# A nanobody on the helical face of a DUF6922 protein

The surface we are looking at is mostly helical. One stretch offers polar side chains and exposed backbone, and another presents a cluster of aromatic rings. It belongs to a DUF6922 domain-containing protein from the Microgenomates group, and the binder covering it is a 114-residue nanobody.

Here is the target: MSNQTLPEYVTKYFWGDDLSQLSLENNESYIVQTILNIGDQQAVKWLLSAVDRSSIINRLPQLKLTPQSANFWNIYLS

And here is the starting nanobody: QVQLVETGGGLVQPGGSLRLSCTASGFTSNVLAMTWYRQAPGKQRELVAVIDLLGESRNYTDSVRGRFTISRDNTKNMVYLQMNSLKPEDTAVYYCNVFRSNSWGQGTQVTVSS

Predicted starting complex, target first:
């Protein structure tokens, strides 16, 4: 189960998902998208440590971000 | 409830400088970042500058990069926007905000006119 390394303070945002199938290896865009949109400080800190900044920047155009999130993350990460 | 008070706006000539101040209070949890927005007449509100309160990094929209500096005073719970080399297109109401907050202050008017 590749998602056993995801901390509880991250997995709490994925209600309705099968957590045994949820992993950065298989679901990176989905996890990144969700945390950028709604993650708290602890979840965001984890994400920025677990996924390279350049990988996040390269994904931003393809992610389904709220307008508020898209504006912030485009400037913050640039 | 987050409460925001912006001050420091005014009328300046092109090429002039202003320093805006923001006091933010009423946070219920740790804050990711503070932001400055502006809204010019007839335009949408736009994000201008961000300061990351996790790692104290800063970034800017391209139109102000090199001219504006966002900064923070942790001892006073204040955030600032130093605006140098002001242009008429910088004329707007300036607002600070907490990232992901829907609470807004009154803003502070900046008018750059010859």
């Amino acid at each position: 189960m590749s998602n056993q390394t995801l901390p509880e303070y991250v997995t709490k945002y994925f209600w309705g998902d099968d957590l045994s199938q949820l992993s950065l290896e298989n679901n990176e865009s989905y996890i990144v998208q969700t945390i950028l949109n709604i993650g708290d400080q602890q979840a965001v800190k984890w994400l920025l440590s677990a996924v390279d900044r350049s990988s996040i920047i390269n994904r931003l155009p393809q992610l389904k971000l709220t307008p508020q999130s898209a504006n912030f993350w485009n400037i913050y990460l640039s | 409830q987050v409460q925001l008070v912006e001050t420091g706006g005014g009328l300046v000539q092109p090429g002039g400088s202003l320093r805006l101040s923001c006091t933010a209070s009423g946070f219920t949890s740790n804050v990711l970042a503070m932001t400055w927005y502006r809204q010019a007449p007839g335009k949408q509100r736009e994000l201008v500058a961000v300061i990351d309160l996790l790692g104290e990094s800063r970034n800017y929209t391209d139109s102000v990069r090199g001219r504006f500096t966002i900064s923070r005073d942790n001892t006073k719970n204040m955030v600032y926007l130093q605006m140098n080399s002001l242009k008429p297109e910088d004329t707007a109401v300036y607002y600070c905000n907490v990232f992901r907050s829907n609470s807004w202050g009154q803003g502070t008017q900046v008018t750059v006119s010859s």

Every structure and outcome here is predicted by a model, with nothing measured at the bench. Numbering runs sequentially along each chain and follows no antibody scheme.

At the start, the binder's CDR1 lies against target Q41 and V44. CDR2 covers target F72, I75 and Y76, while CDR3 reaches target F72 and W73 and the backbone around I35 to G39. Each design is built on the best one so far, which we call the reference, and compared with it.

## The binder's loops around target Q41 and K45

We begin with V31->L, and this binder is predicted to hold the target more tightly. In CDR1, valine only grazes target Q41, and leucine grazes both Q41 and K45. More happens next door: the backbones of binder N30 and L32 gain hydrogen bonds to target K45 and Q41, respectively, and L32 shifts its packing from target V44 to K45. Although some other packing is lost, the benefit may come from reseating the loop. This becomes the reference.

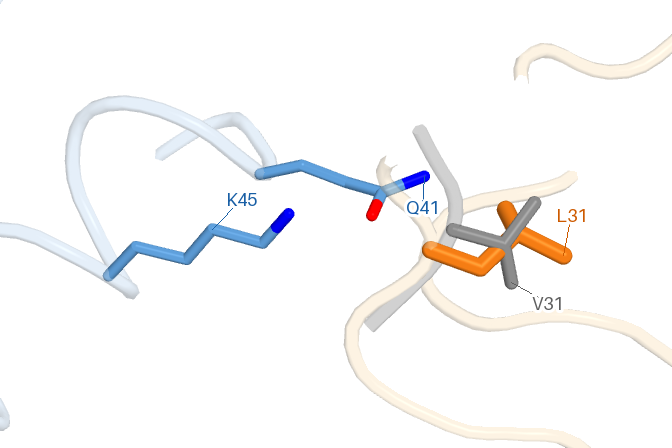
V31->L near target Q41 and K45, with the old binder laid onto the new pose, the old side chain gray, the new one orange and target residues blue. Each close-up shows one of several predicted models, with close polar atoms joined by dashes; the text goes by what most predictions agree on, which may be fewer bonds.

Next is L54->W/N59->Q/R100->W, and predicted affinity falls sharply. In the reference, binder L54 rests against target K45, N59 engages target I75, Y76 and S78, and R100 hydrogen-bonds to the backbone of target I35, L36 and G39. The variant cannot be placed reliably. Tryptophan is a poor replacement for arginine's spread of donors, but we cannot single it out.

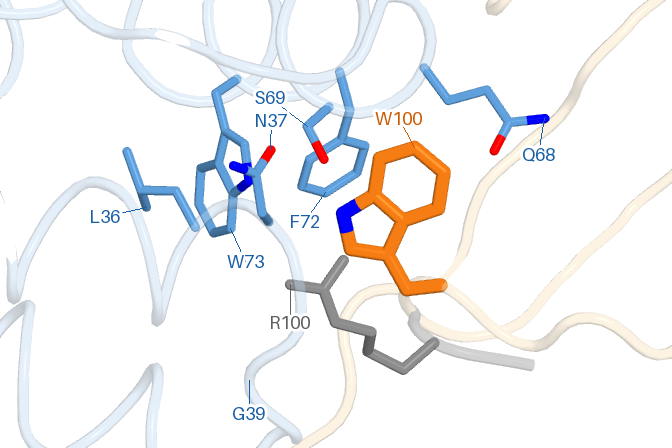
R100->W among target L36, N37, G39, F72 and W73.

L31->V/L54->E/S57->K is a large loss for modelled binding. In CDR2, E54 trades leucine's packing for a salt bridge with target K45. K57, where serine had no steady contact, reaches target Y76 but sits near the like charge of target R53. With valine back at 31, CDR1 loses its new backbone hydrogen bonds. Any of these changes could contribute.

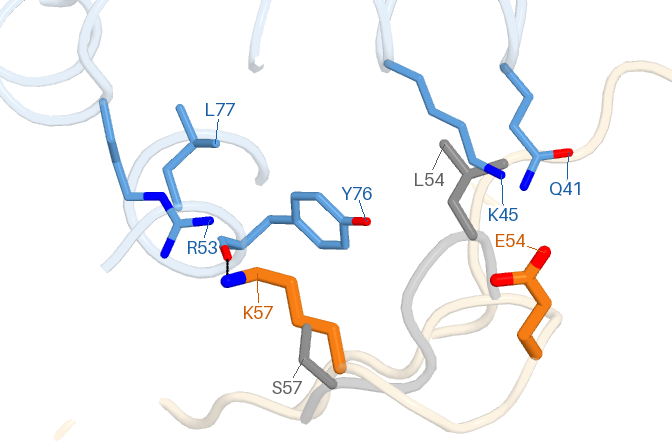
S57->K and L54->E with target K45, R53 and Y76, the old binder laid onto the new pose.

Against the target, the N30->D variant is predicted to perform on par with the reference. Either residue at this CDR1 position bonds to target K45 through its backbone, which may be why the added charge matters so little. The reference keeps N30.

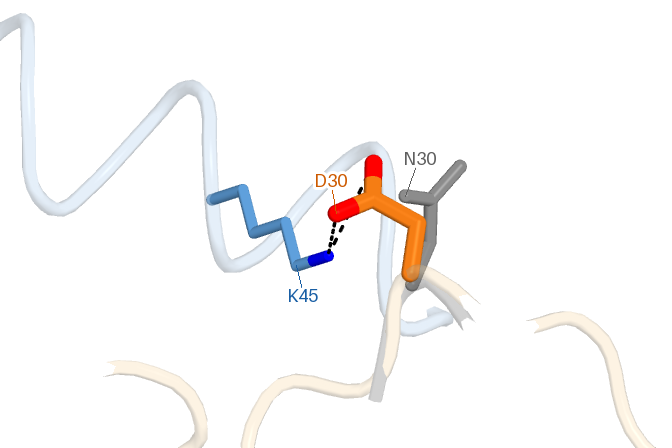
N30->D beside target K45.

With S57->K alone, the binder is expected to hold far more loosely. A serine with no lasting contact becomes a positive charge near target R53, so repulsion is a reasonable inference. Backbone hydrogen bonds also disappear, from binder N30 to target K45 and from framework L47 to target N71. We keep serine.

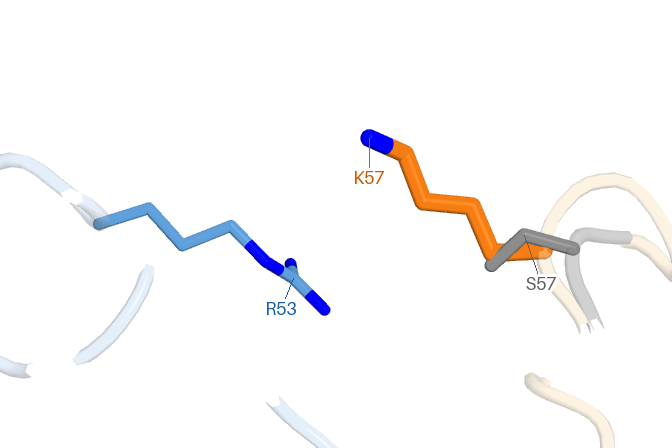
S57->K beside target R53.

Now take L54->E by itself: computed affinity worsens greatly. A salt bridge to target K45 replaces leucine's packing there, and binder R100 gains a bond to the backbone of target N37. But binder N30, L47 and D52 lose their hydrogen bonds to target K45, N71 and Y76, respectively. Charged groups must shed water to pair, and this pair apparently cannot repay the wider disruption.

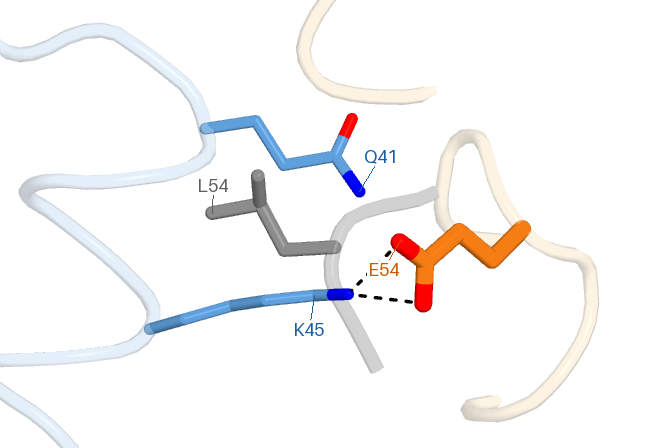
L54->E near target Q41 and K45, the old binder laid onto the new pose.

T28->S/N30->D is a predicted gain for binding. Binder S28 brushes target Q41, where threonine made no steady contact, and D30 retains the backbone bond to target K45. Those contacts hardly explain the gain. Since N30->D alone was neutral, the serine probably matters, by itself or with the aspartate. Both substitutions enter the reference.

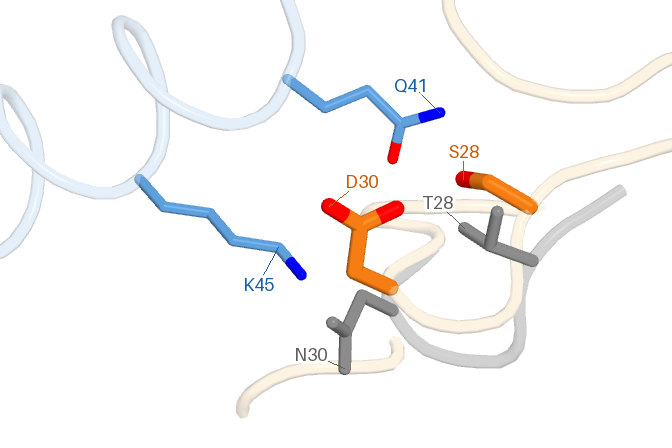
T28->S and N30->D with target Q41 and K45.

On this new background, the L54->E variant performs worse than the reference in the prediction. Glutamate now preserves the packing against target K45 while adding the salt bridge, yet binder L47 again loses its backbone bond to target N71. The smaller disturbance may explain why the penalty is milder than before. The reference stands.

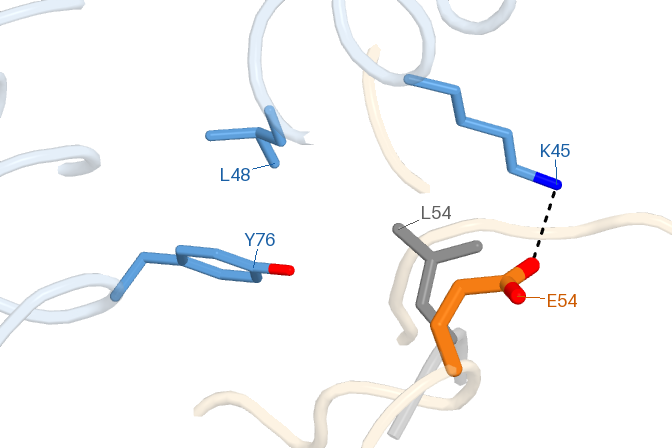
L54->E among target K45, L48 and Y76.

## CDR3 and the aromatic cluster

With N59->L/F99->V/R100->W, the binder is predicted to grip far more loosely. In the reference, binder F99 nestles against target Q41, V44, F72 and W73, while binder N59 and R100 bond to the target's backbone. Valine offers less surface than a ring, and leucine's side chain cannot hydrogen-bond. No dependable pose emerges, so these remain possible causes only.

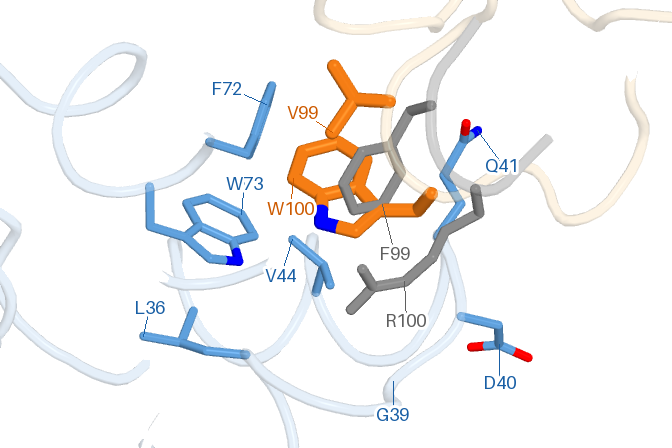
R100->W and F99->V with target L36, G39, V44, F72 and W73.

We turn to D30->W/F99->L/R100->Y, where modelled affinity drops steeply. The original residues supply a backbone bond to target K45, ring packing against target F72 and W73, and arginine's bonds to the target backbone. The new contacts are unknown because the pose is uncertain. Adding aromatic bulk at 30 and 100 does not appear to make up for what is removed.

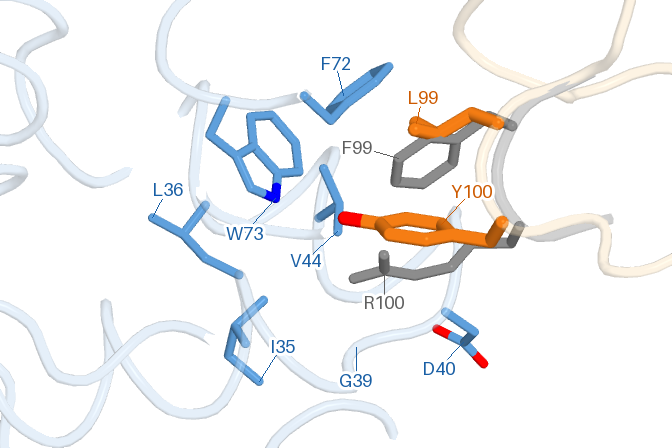
R100->Y and F99->L near target I35, L36, G39, F72 and W73, the variant laid onto the earlier design's pose.

L32->A/F99->L is a heavy loss for predicted binding. Binder L32 had been lying against target K45 and Y76, and F99 against the neighbouring rings. Again the complex has no trustworthy pose, this time with binder R100 intact. Both substitutions shrink a hydrophobic side chain, suggesting an underfilled interface, though we cannot divide the blame. None of these CDR3 designs is carried forward.

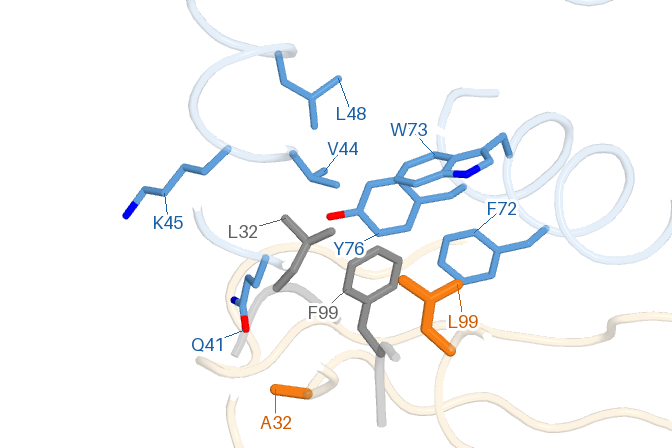
F99->L and L32->A with target V44, K45, F72, W73 and Y76.

## Binder position 31 and target Q41

The L31->T variant is computed to perform far worse than the reference. Leucine's light touch on target Q41 and K45 becomes a light touch on Q41 alone. Binder L32 leaves target K45 for V44 and W73, and binder L47 loses its bond to target N71. As with valine, a short, beta-branched residue here may seat the loop differently on this background. The substitution is not kept.

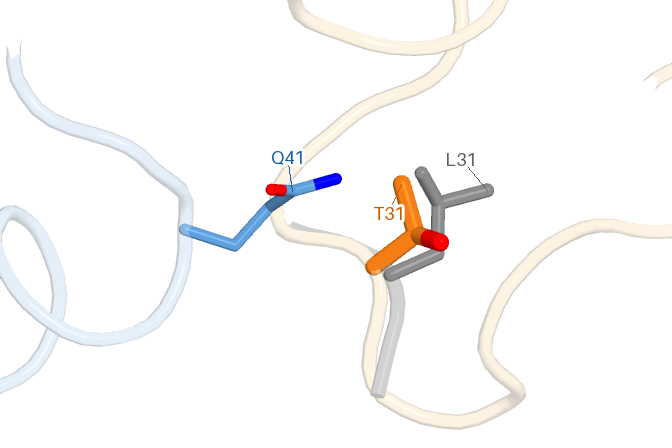
L31->T beside target Q41.

With L31->T/L54->E/G55->S, the binder is predicted to bind more tightly. T31 now packs against target Q41, which leucine only grazed. E54 gives up leucine's contact with target K45, and neither it nor position 55 touches the target steadily. Binder D30, L32 and N59 gain packing on target Q41, W73 and Y76, respectively, while binder A33 and D52 lose theirs on Y76.

Notice that L31->T and L54->E were each unfavourable alone. Replacing a flexible glycine may reshape CDR2 enough to accommodate them, but no design isolates G55->S, so the credit belongs to the combination. All three enter the reference.

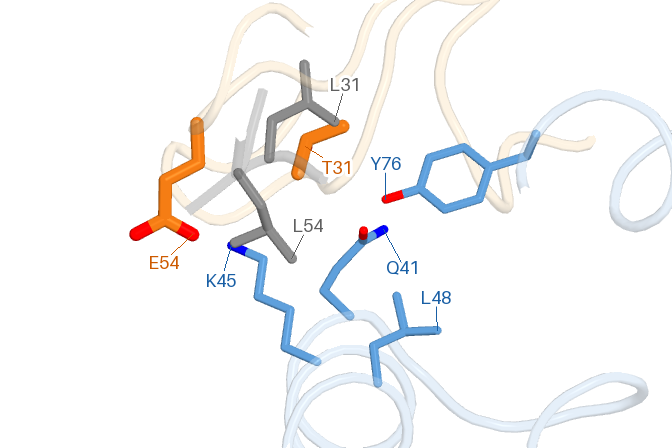
L31->T and L54->E with target Q41, K45, L48 and Y76.

## Across the face, from target G39 to Y76

Next comes S28->H/N59->S/F99->R, and expected affinity is much lower. H28 loses serine's slight contact with target Q41. S59 still engages target I75 and Y76 but loses the bond to S78. R99 lies against target F72 and W73 and bonds to the G39 backbone, yet gives up V44 and the bond to Q41. Binder D30 also ends up near the like charge of target D40. Placing arginine in a hydrophobic site is one plausible cost among several, and the reference stays.

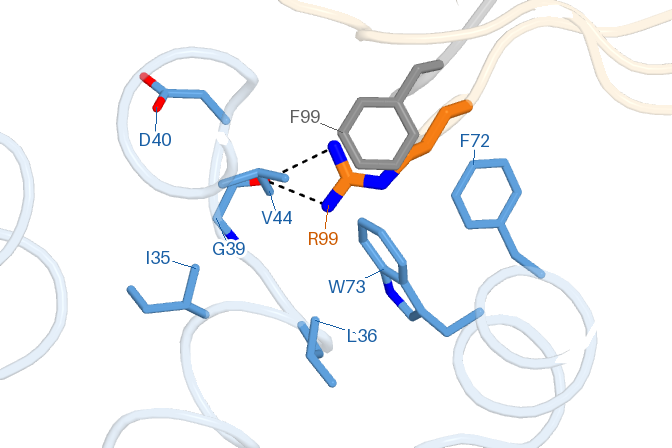
F99->R among target G39, D40, V44, F72 and W73.

V50->D/R100->Q is a major loss for computed binding. In CDR2, valine touched target F72 and Y76, whereas aspartate keeps only Y76 and brings a charge to a nonpolar surface. Q100 bonds to the backbone of target G39 and Q41 but loses arginine's reach to I35, L36 and I38. Either change could be costly, and neither is kept.

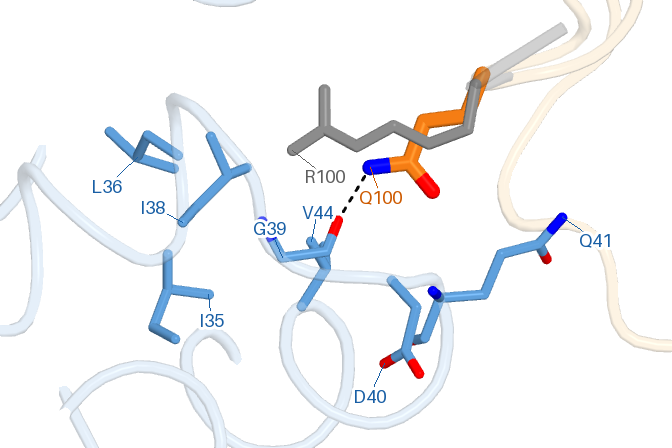
R100->Q with target I35, L36, I38, G39 and Q41.

The L32->W/D52->H variant is predicted to fare far worse than the reference. Tryptophan keeps leucine's partners, adds target F72 and engages Q41 more fully. Meanwhile, H52 merely skims target Y76, to which aspartate had hydrogen-bonded, and binder T31 and T35 lose their packing on target Q41 and F72. The lost bond, crowding by the large ring, or both may outweigh the added contact. We retain L32 and D52.

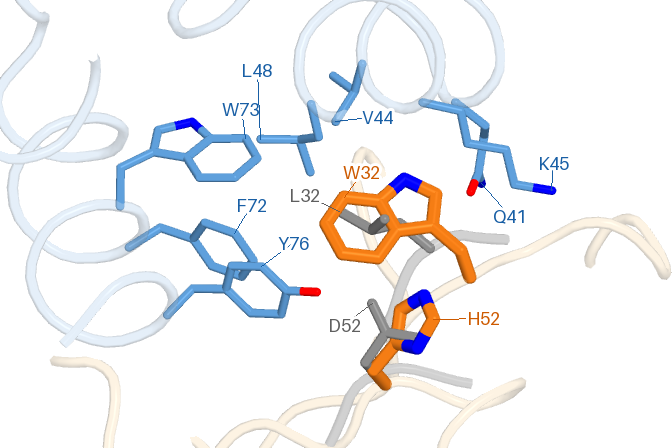
L32->W and D52->H with target Q41, V44, K45, F72, W73 and Y76.

With D30->N, the binder is modelled to bind just as the reference does. Asparagine keeps both the packing on target Q41 and the backbone bond to K45, echoing the earlier swap in the other direction. Binder E54 picks up a salt bridge with target K45, to no evident benefit. The reference keeps D30.

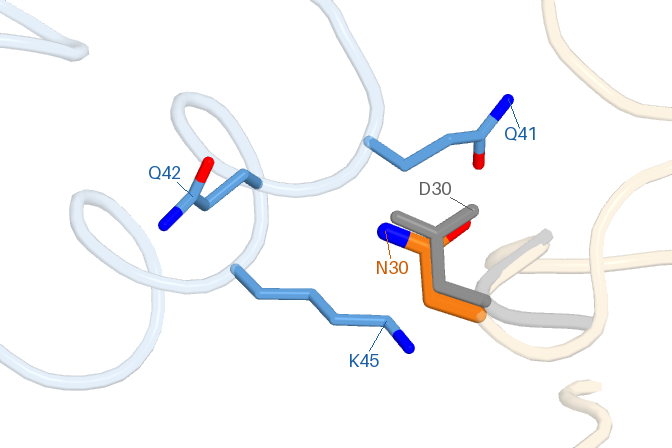
D30->N beside target Q41, Q42 and K45.

## The whole interface

The best design overall comes from L31->T/L54->E/G55->S. Relative to the start it carries T28->S/N30->D/V31->T/L54->E/G55->S, and it is predicted to bind far better, with a confidently modelled interface.

Here is its sequence: QVQLVETGGGLVQPGGSLRLSCTASGFSSDTLAMTWYRQAPGKQRELVAVIDLESESRNYTDSVRGRFTISRDNTKNMVYLQMNSLKPEDTAVYYCNVFRSNSWGQGTQVTVSS

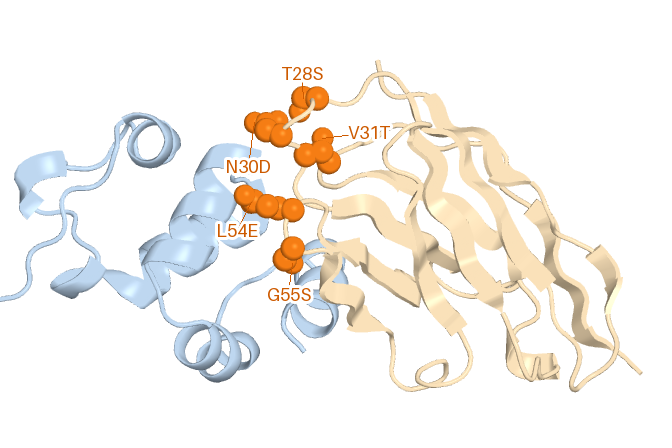
The whole final complex, with the target pale blue, the binder pale orange and side chains that differ from the start shown as orange spheres.

So what does this target want? The predictions favour hydrophobic cover for target V44, F72, W73, I75 and Y76, supplied by an aromatic ring at binder 99 and moderately sized side chains at L32, T35, L47 and V50. Around that cover, they favour well-placed hydrogen bonds: arginine at 100 for the backbone of target I35, L36 and G39, aspartate at 52 for target Y76, and asparagine at 59 for target Y76 and S78. These preferences rest on contacts and combined substitutions, so their individual weights are uncertain.

In CDR1, the predictions favour a loop whose backbone bonds to target Q41 and K45, with serine at 28 and either aspartate or asparagine at 30. Position 31 depends on context: leucine is preferred beside the original CDR2, while threonine succeeds together with binder E54 and S55.

They argue against lysine at binder 57 near target R53, against combinations that shrink or charge the hydrophobic cover or replace R100, and against counting on a salt bridge to target K45. On this surface, an added contact is unlikely to improve predicted binding if it unsettles the hydrogen bonds already there.